Fitting a minibinder to a putative sugar isomerase

This site on a putative sugar isomerase from Enterobacterales poses a mixed chemical problem. It offers greasy helix faces, strands with backbone groups to pair, and loops rich in acidic side chains, and a 65-residue binder has to suit them all at once. All structures and binding effects described here come from computation rather than measurement.

Target sequence: MKTGASSVRFYPRYEGNLRDVLSIIANDIAYVRETYQDSGLTFTIEQHEDLKSHELVSLVKESEMESLSLLFDFANMINANEHPIDALKTMAPHITQVHIKDALIVKEEGGLGHKACISGQGDMPFKALLTHLICLGDDEPQVTAYGLEEEVDYYAPAFRFEDEDDNPWIPYRQMSETPLPENHLLDARLRKEKEDAINQINHVRNVLQQIKQEATIF

Starting binder: MSRERLADRVDELFTGRRTHLIAENRDHFSAEPLGDEPIEVSIDPVEVEHEGRPIRFEVVVREER

The predicted pose of the binder on its target:
Amino acid sequence: MKTGASSVRFYPRYEGNLRDVLSIIANDIAYVRETYQDSGLTFTIEQHEDLKSHELVSLVKESEMESLSLLFDFANMINANEHPIDALKTMAPHITQVHIKDALIVKEEGGLGHKACISGQGDMPFKALLTHLICLGDDEPQVTAYGLEEEVDYYAPAFRFEDEDDNPWIPYRQMSETPLPENHLLDARLRKEKEDAINQINHVRNVLQQIKQEATIF
Amino acid sequence: MSRERLADRVDELFTGRRTHLIAENRDHFSAEPLGDEPIEVSIDPVEVEHEGRPIRFEVVVREER
């Protein structure tokens, strides 16, 4: 048994006008490429709330870094004012990792936020998303890893808006950790996280079984 | 994509080899997500300073058999 190849998730968090934010990220990617090109590591940029799918694709394509690809999250495009299937199709050539989660879409002034919810009870189109993602690639699957991510009490606001100009201000994005409750509530929170994760596993199994049944029978 | 190839890819996911659990604020637990062949994954946060600012990574190590 050996520890295998590592992947590295790149998680940019910058505040400023979109063009400046993208320029800083591109500079970070160039540094990573030059510093780690011989490391044997693979890298992803996570789709995370404040950047649109086509902006992420441009970052990857313009990076000239073959080991760089995208991590697709089931709900994070909502906060960038995108539909899950549309964002998937835009990012599709570059997706190698996936985070599976459900969420409730929250309407906000000019944009959309999302709240974590129990998988199967939210607004994310699991069957359509999974079917598309599994189909990516030719002889071999393009997606190499699916992370099952269950969040409790997570909320993210809108970051991108219907009427923004072509160089909007990108607000600072908080660290994406779910806040812990007061100590007297911590045990209940940890129990809920475990129960919700088990529910997610079962929900994903059920959706995968439906996909397989439709593929093999009809 | 053919229906047969899609079904084969679903079967691979049921092995568990392409899946893992993510738990950022909780104790580790060993529940197998989707199959009989679990892969252990460790996630180690790392920062590298570049031009006076941190570049943040999460190193994901997958053990293979």
């Amino acid at each position: 048994m050996k520890t295998g190849a590592s992947s590295v998730r790149f998680y940019p968090r910058y505040e400023g006008n979109l063009r400046d934010v993208l320029s800083i990220i591109a500079n970070d990617i160039a540094y990573v490429r030059e510093t780690y090109q011989d490391s044997g590591l693979t890298f992803t940029i996570e789709q995370h709330e404040d950047l649109k799918s086509h902006e992420l694709v441009s970052l990857v394509k313009e990076s000239e870094m073959e080991s760089l690809s995208l991590l697709f999250d089931f709900a994070n495009m909502i906060n960038a004012n995108e539909h899950p299937i549309d964002a998937l199709k835009t990012m599709a050539p570059h997706i190698t990792q996936v985070h599976i989660k459900d969420a409730l879409i929250v309407k906000e002034e000019g944009g959309l936020g999302h709240k974590a919810c129990i998988s199967g009870q939210g607004d994310m189109p699991f069957k359509a998303l999974l079917t598309h993602l599994i189909c990516l690639g030719d002889d071999e699957p393009q997606v190499t890893a699916y992370g099952l991510e269950e969040e409790v009490d997570y909320y993210a606001p809108a970051f991108r808006f219907e009427d923004e100009d072509d160089n909007p201000w990108i607000p600072y994005r908080q660290m994406s950790e779910t806040p812990l409750p007061e100590n007297h509530l911590l045990d209940a929170r940890l129990r809920k996280e475990k129960e919700d994760a088990i529910n997610q596993i079962n929900h994903v199994r059920n959706v995968l079984q439906q996909i397989k049944q439709e593929a093999t029978i009809f | 994509m053919s229906r047969e190839r899609l079904a084969d890819r679903v079967d691979e996911l049921f092995t568990g080899r392409r899946t893992h659990l993510i738990a950022e604020n909780r104790d580790h637990f060993s529940a197998e997500p989707l199959g009989d062949e679990p892969i252990e994954v460790s996630i180690d946060p790392v920062e590298v300073e570049h031009e006076g600012r941190p570049i943040r990574f999460e190193v994901v190590v997958r053990e293979e058999r």

Each trial edits the current lead, the best design so far, and is compared with it.

Does R56H sacrifice predicted binding strength? No, it improves, and the variant becomes the current lead. Arg56, on the binder's fourth strand, sits close to the target's Arg13. Histidine only grazes that region, but it is mostly neutral and probably relieves the repulsion. Elsewhere, the binder's Asn25 gains a hydrogen bond to target Glu193.

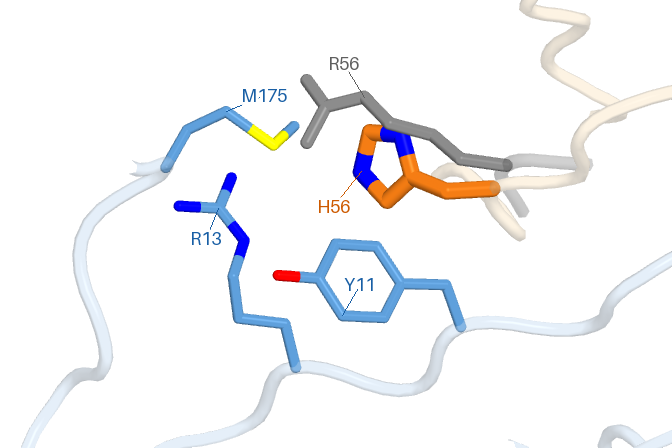
R56H near target Tyr11, Arg13 and Met175, with the old side chain gray, the new one orange and the target's residues blue. In every panel, a dashed line is a polar contact in that particular model; the discussion ignores those that don't recur across predictions.

Is the R53I variant predicted to bind more strongly? No, it appears far weaker, with no reliable pose. Arg53, on the same strand, hydrogen-bonds to target Tyr14 and forms a salt bridge with target Asp28. Isoleucine can do neither, which likely explains the loss.

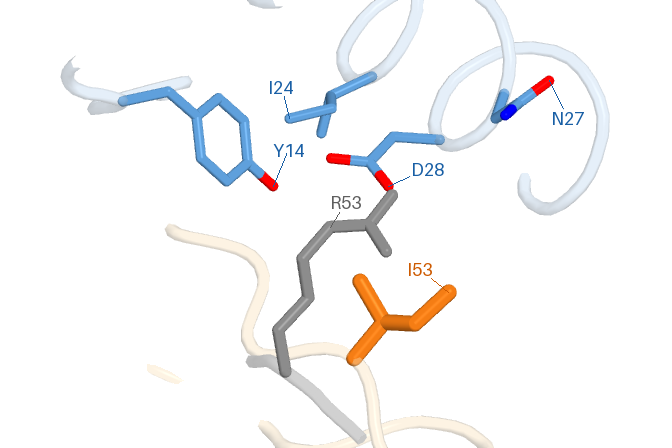
R53I overlaid on the lead's pose, with target Tyr14, Ile24, Asn27 and Asp28.

Does V10E move predicted binding up, down or not at all? Far down, and the binder finds no dependable placement. Val10, in the binder's helix, rests against target Leu208 and Lys212. A nearby lysine might seem to invite glutamate, but pressing a charge against leucine probably costs more than any pairing repays.

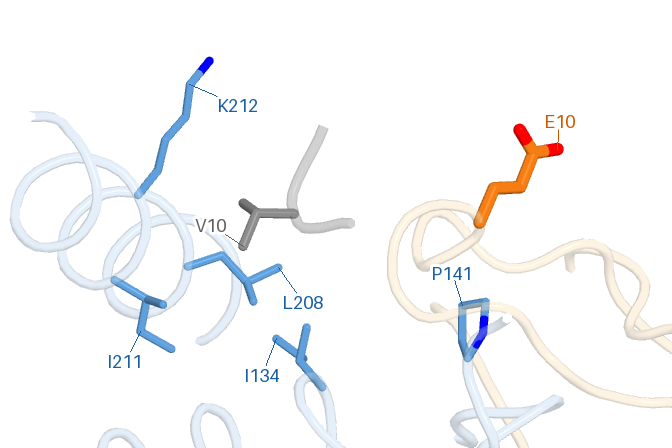
V10E overlaid on the lead's pose, with target Ile134, Pro141, Leu208, Ile211 and Lys212.

Is the binder with L13G expected to be weaker or stronger? Much weaker, with its position left uncertain. The binder's Leu13 nestles among target Ile134, Tyr146 and Leu208. Glycine would empty that hydrophobic pocket and may also loosen the helix.

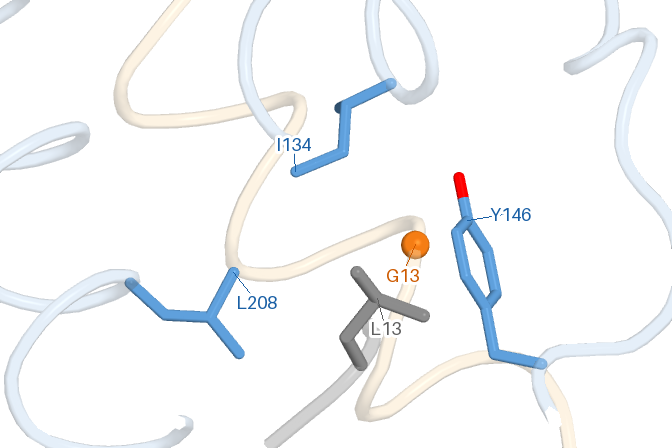
L13G overlaid on the lead's pose, with target Ile134, Tyr146 and Leu208.

How is predicted binding affected by R9F? Negatively, and no trustworthy pose emerges. From the binder's helix, Arg9 hydrogen-bonds to the backbone of target Ile134, Leu136, Asp138 and Glu140. Phenylalanine has bulk but no side-chain donors, so it presumably leaves that loop unsatisfied.

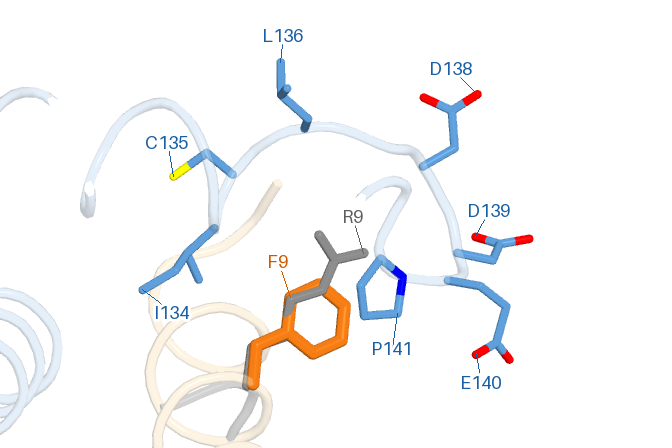
R9F beside target Ile134 and the loop from Leu136 to Pro141.

Does F14K cost any predicted strength? No, strength improves greatly, making this the current lead. Phe14, in the binder's helix, lies against target Arg205, Leu208 and Gln209. Lysine keeps the leucine contact and hydrogen-bonds to Gln209, so a carbon chain with a polar tip seems to suit this partly polar spot. The binder's Arg18 also gains a salt bridge with target Glu140.

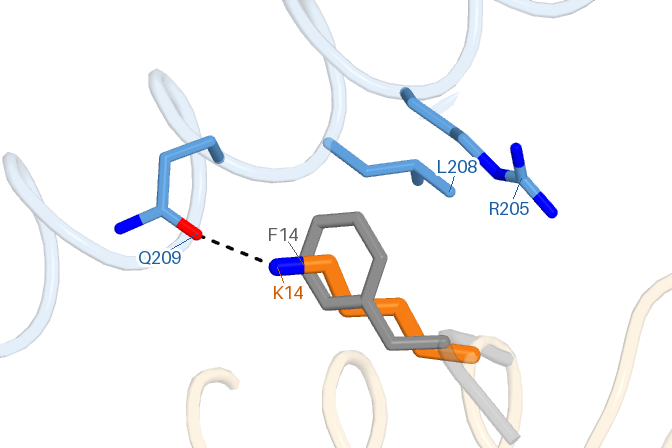
F14K with target Arg205, Leu208 and Gln209.

Is T19S+N25L+H28G predicted to bind more strongly? Yes, it appears to, and it becomes the current lead. In the loop after the binder's helix, Thr19 leans on target Pro141 and Thr144; serine keeps the latter and hydrogen-bonds to the backbone of target Val143. Binder positions 25 and 28, which have no lasting contacts just before this trial, now reach target Glu193, Leu25 by packing and Gly28 through its backbone. The binder's Asp27 also pairs with target Arg189. No single edit can claim the gain.

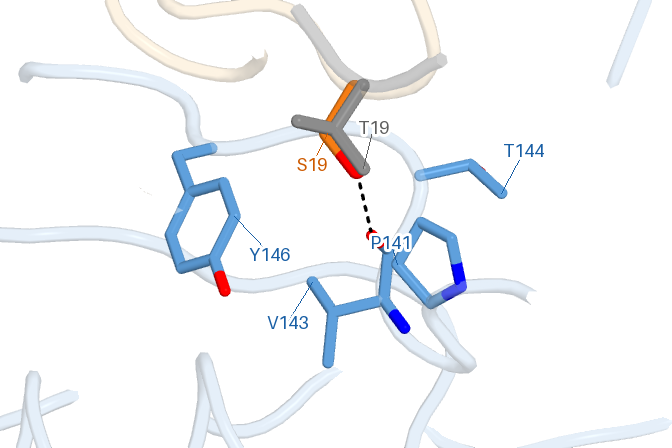
T19S with target Pro141, Val143, Thr144 and Tyr146.

Up, down or flat: where does E40D+I55L+E63R take predicted binding? Flat, so the lead stands. On the binder's strands, position 40 makes no steady contact either way, and position 63 only brushes the target's N-terminus. Leu55 keeps isoleucine's packing on target Asp28 and Tyr31 but loses target Phe10, at no evident net cost.

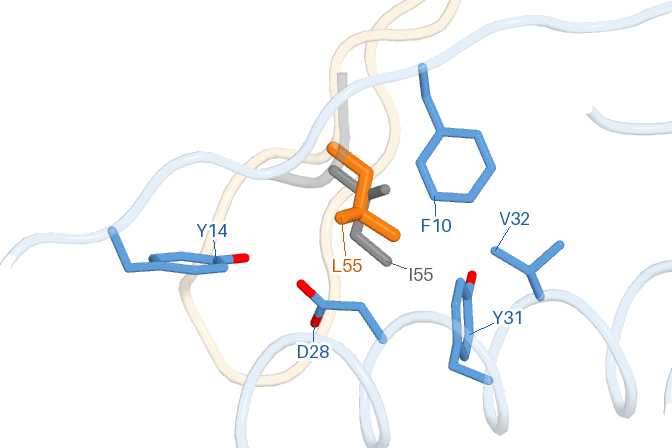
I55L with target Phe10, Tyr14, Asp28, Tyr31 and Val32.

Weaker or stronger: what is predicted for R3K+L6I+S19N? Far weaker. In the binder's helix, Lys3 loses arginine's packing on target Phe218, while Ile6 trades leucine's contacts with target Ile134 and Ile211 for Cys135. The binder's Asn19 lacks serine's hydrogen bond to target Val143. These similar-looking residues seem to fit less well, though the blame cannot be divided.

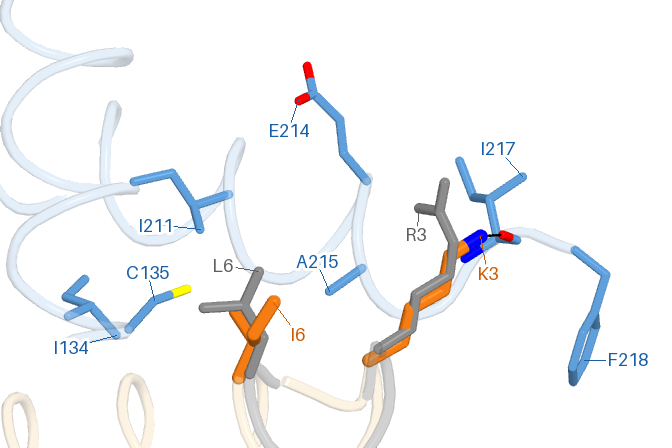
L6I and R3K with target Ile134, Cys135, Ile211, Ala215 and Phe218.

How does K14F affect predicted binding? Negatively. The restored ring again covers target Arg205, Leu208 and Gln209, but the hydrogen bond to Gln209 goes, as does the contact between binder Val10 and target Ile211. The reversal supports the earlier preference for lysine.

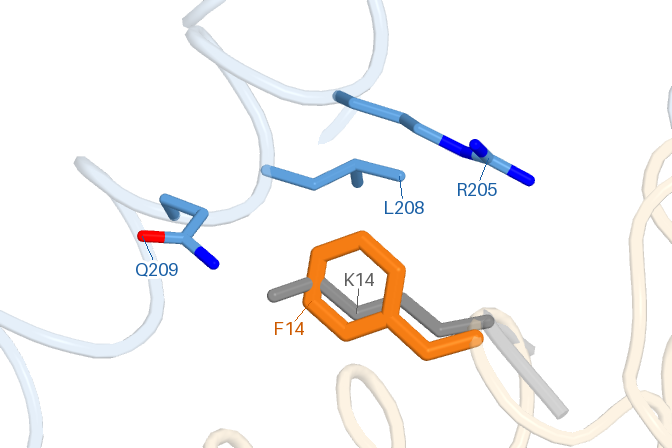
K14F with target Arg205, Leu208 and Gln209.

Does L21I+I55Y+E58W sacrifice predicted strength? Yes, heavily, and no convincing pose remains. In the lead, the binder's Leu21 packs on target Tyr146 and Leu148, its Ile55 fits against target Phe10, Asp28 and Tyr31, and its Glu58 forms a salt bridge with target Arg9. Tryptophan cannot keep that bridge, and the other edits may disturb packing, but the cause is unresolved.

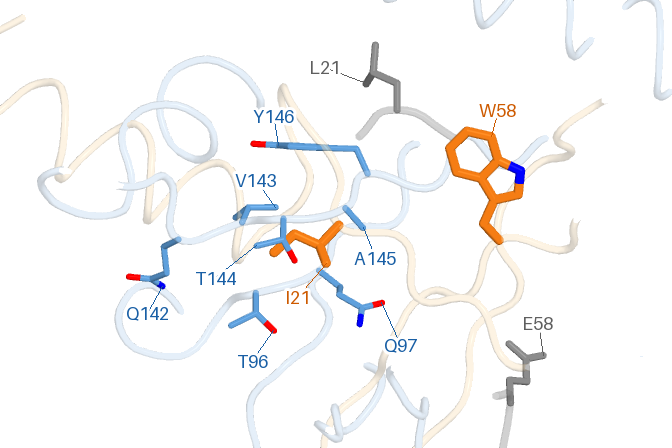
E58W and L21I overlaid on the lead's pose, with target Thr96, Gln97 and Gln142 through Tyr146.

Is S19I+H20P+D27S expected to bind more strongly? No, far more weakly. The binder's Ile19 adds packing but drops the hydrogen bond to target Val143. His20, on the binder's first strand, pairs with the backbone of target Thr144 and Tyr146; proline, lacking an amide hydrogen, keeps only Tyr146. The binder's Ser27 gives up aspartate's salt bridge with target Arg189. Any of these losses could contribute.

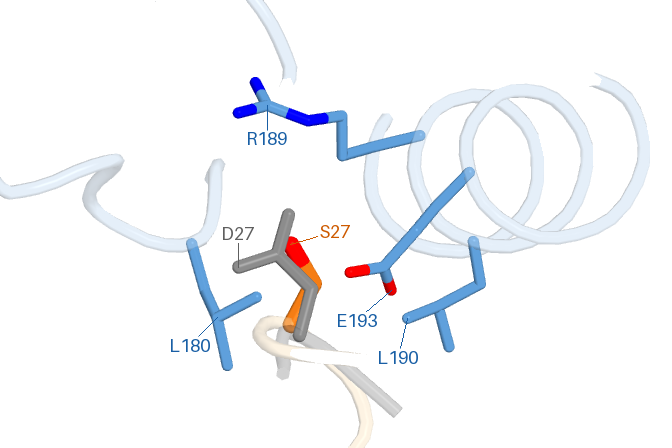
D27S with target Leu180, Arg189, Leu190 and Glu193.

Does predicted binding go up, go down or stay flat with R9L+L21W+H56D? It goes far down. The binder's Leu9 still touches target Ile134 but forfeits arginine's hydrogen bonds. Trp21 extends its packing to target Val204 and Leu208, and Asp56 gains a salt bridge with target Arg13, yet these additions do not rescue the design. Losing the binder's Arg9 is a plausible cause, given R9F, but is not isolated here.

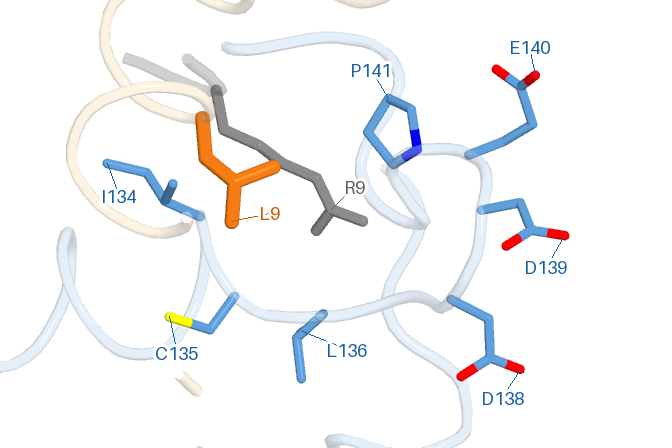
R9L beside target Ile134 and the loop from Leu136 to Pro141.

Should L21I+F29V+R62K come out weaker or stronger in prediction? Much weaker. The binder's Ile21 retains leucine's partners, target Tyr146 and Leu148. On its other strands, Val29 loses phenylalanine's contact with target Leu180, and Lys62 lacks arginine's backbone pairing with target Ala5. The interface may be fraying, though no one edit is shown to be responsible.

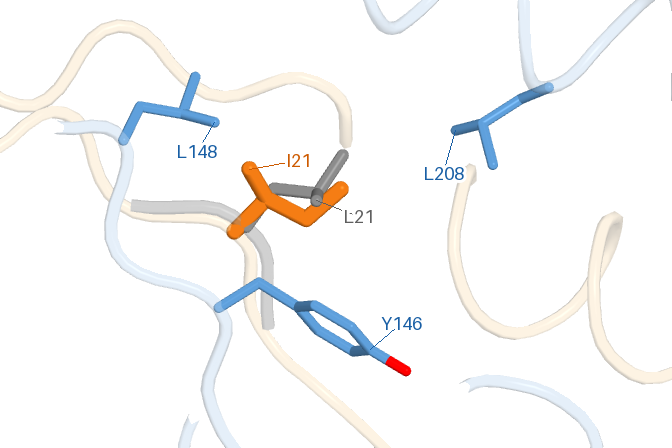
L21I with target Tyr146, Leu148 and Leu208.

What does L13F+I22L+I43A do to predicted binding? It lowers it sharply, leaving no credible pose. Phenylalanine may crowd the pocket that binder Leu13 fills. Replacing binder Ile22, whose backbone pairs with target Tyr146 and Leu148, removes a good strand former. Binder Ile43 scarcely meets the target, so alanine might act through the fold. These possibilities cannot be separated.

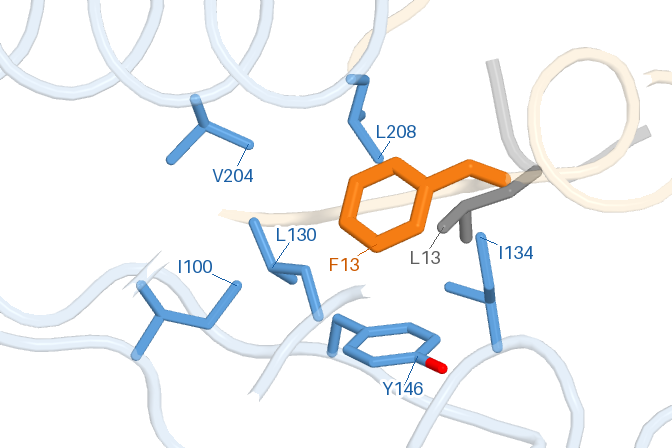
L13F overlaid on the lead's pose, with target Ile100, Leu130, Ile134, Tyr146, Val204 and Leu208.

Does E63R alone sacrifice predicted strength? No, strength is about preserved, and the lead stays. The end of the binder's last strand merely shifts from skimming target Thr3 to skimming Gly4, probably too little contact for charge to matter.

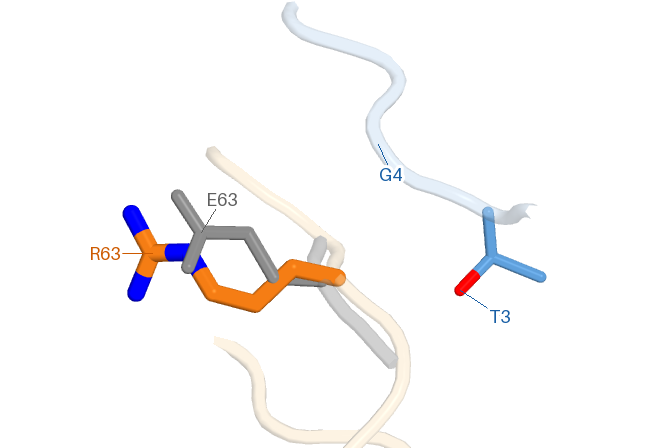
E63R with target Thr3 and Gly4.

Is the A23V variant predicted to bind more strongly? No, it appears far weaker. Ala23, on the binder's first strand, hardly reaches target Leu148 and Ile201. Valine does pack on Ile201, but the binder's Leu21, Asp27 and Gly28 lose contacts with target Tyr146, Leu180 and Glu193, respectively. The added bulk may nudge the strand out of place.

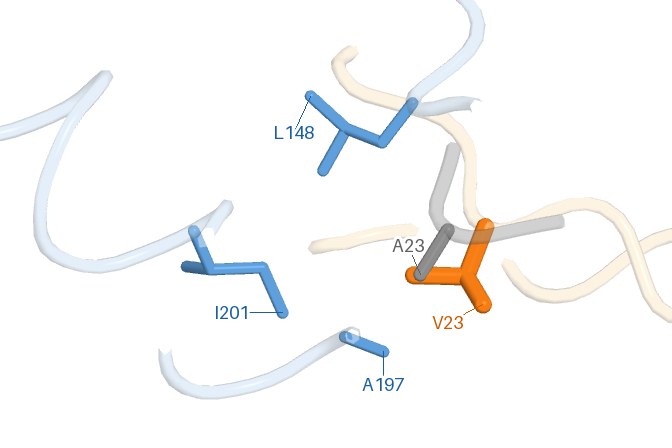
A23V with target Leu148, Ala197 and Ile201.

The best design overall carries R56H+F14K+T19S+N25L+H28G. It is predicted to bind far better than the starting binder, with a confidently modelled interface.

Final binder: MSRERLADRVDELKTGRRSHLIAELRDGFSAEPLGDEPIEVSIDPVEVEHEGRPIHFEVVVREER

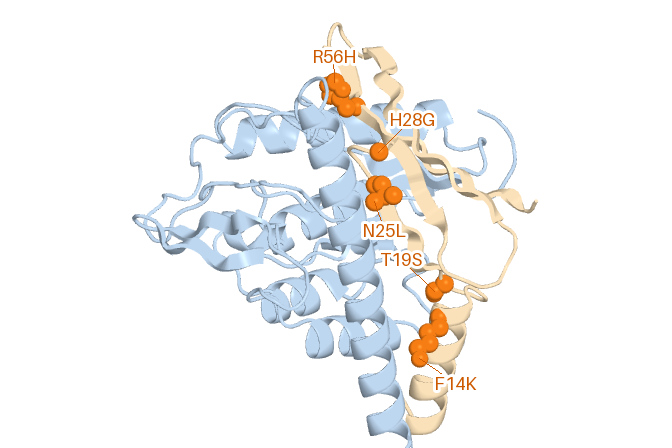
The final complex, with the target pale blue, the binder pale orange and side chains that differ from the start as orange spheres.

Along the binder's helix, the predictions favor hydrophobic Val10 and Leu13 against the target patch around Ile134 and Leu208, Arg9 donating hydrogen bonds to the acidic loop's backbone, and lysine at 14 reaching target Gln209. On the binder's strands, they favor Arg53 opposite target Asp28, histidine over arginine at 56 near target Arg13, and a small residue at 23.

With evidence only from combined edits, they also favor the binder's Ser19, Leu25 and Gly28 as a set, and keeping its Leu6, Leu21, Asp27, Glu58 and backbone pairing along positions 20 to 22. Binder position 63 appears tolerant. The predictions argue against putting a charge or a hole in the hydrophobic patch, trading the arginine anchors for greasy side chains, and adding bulk simply to gain a contact.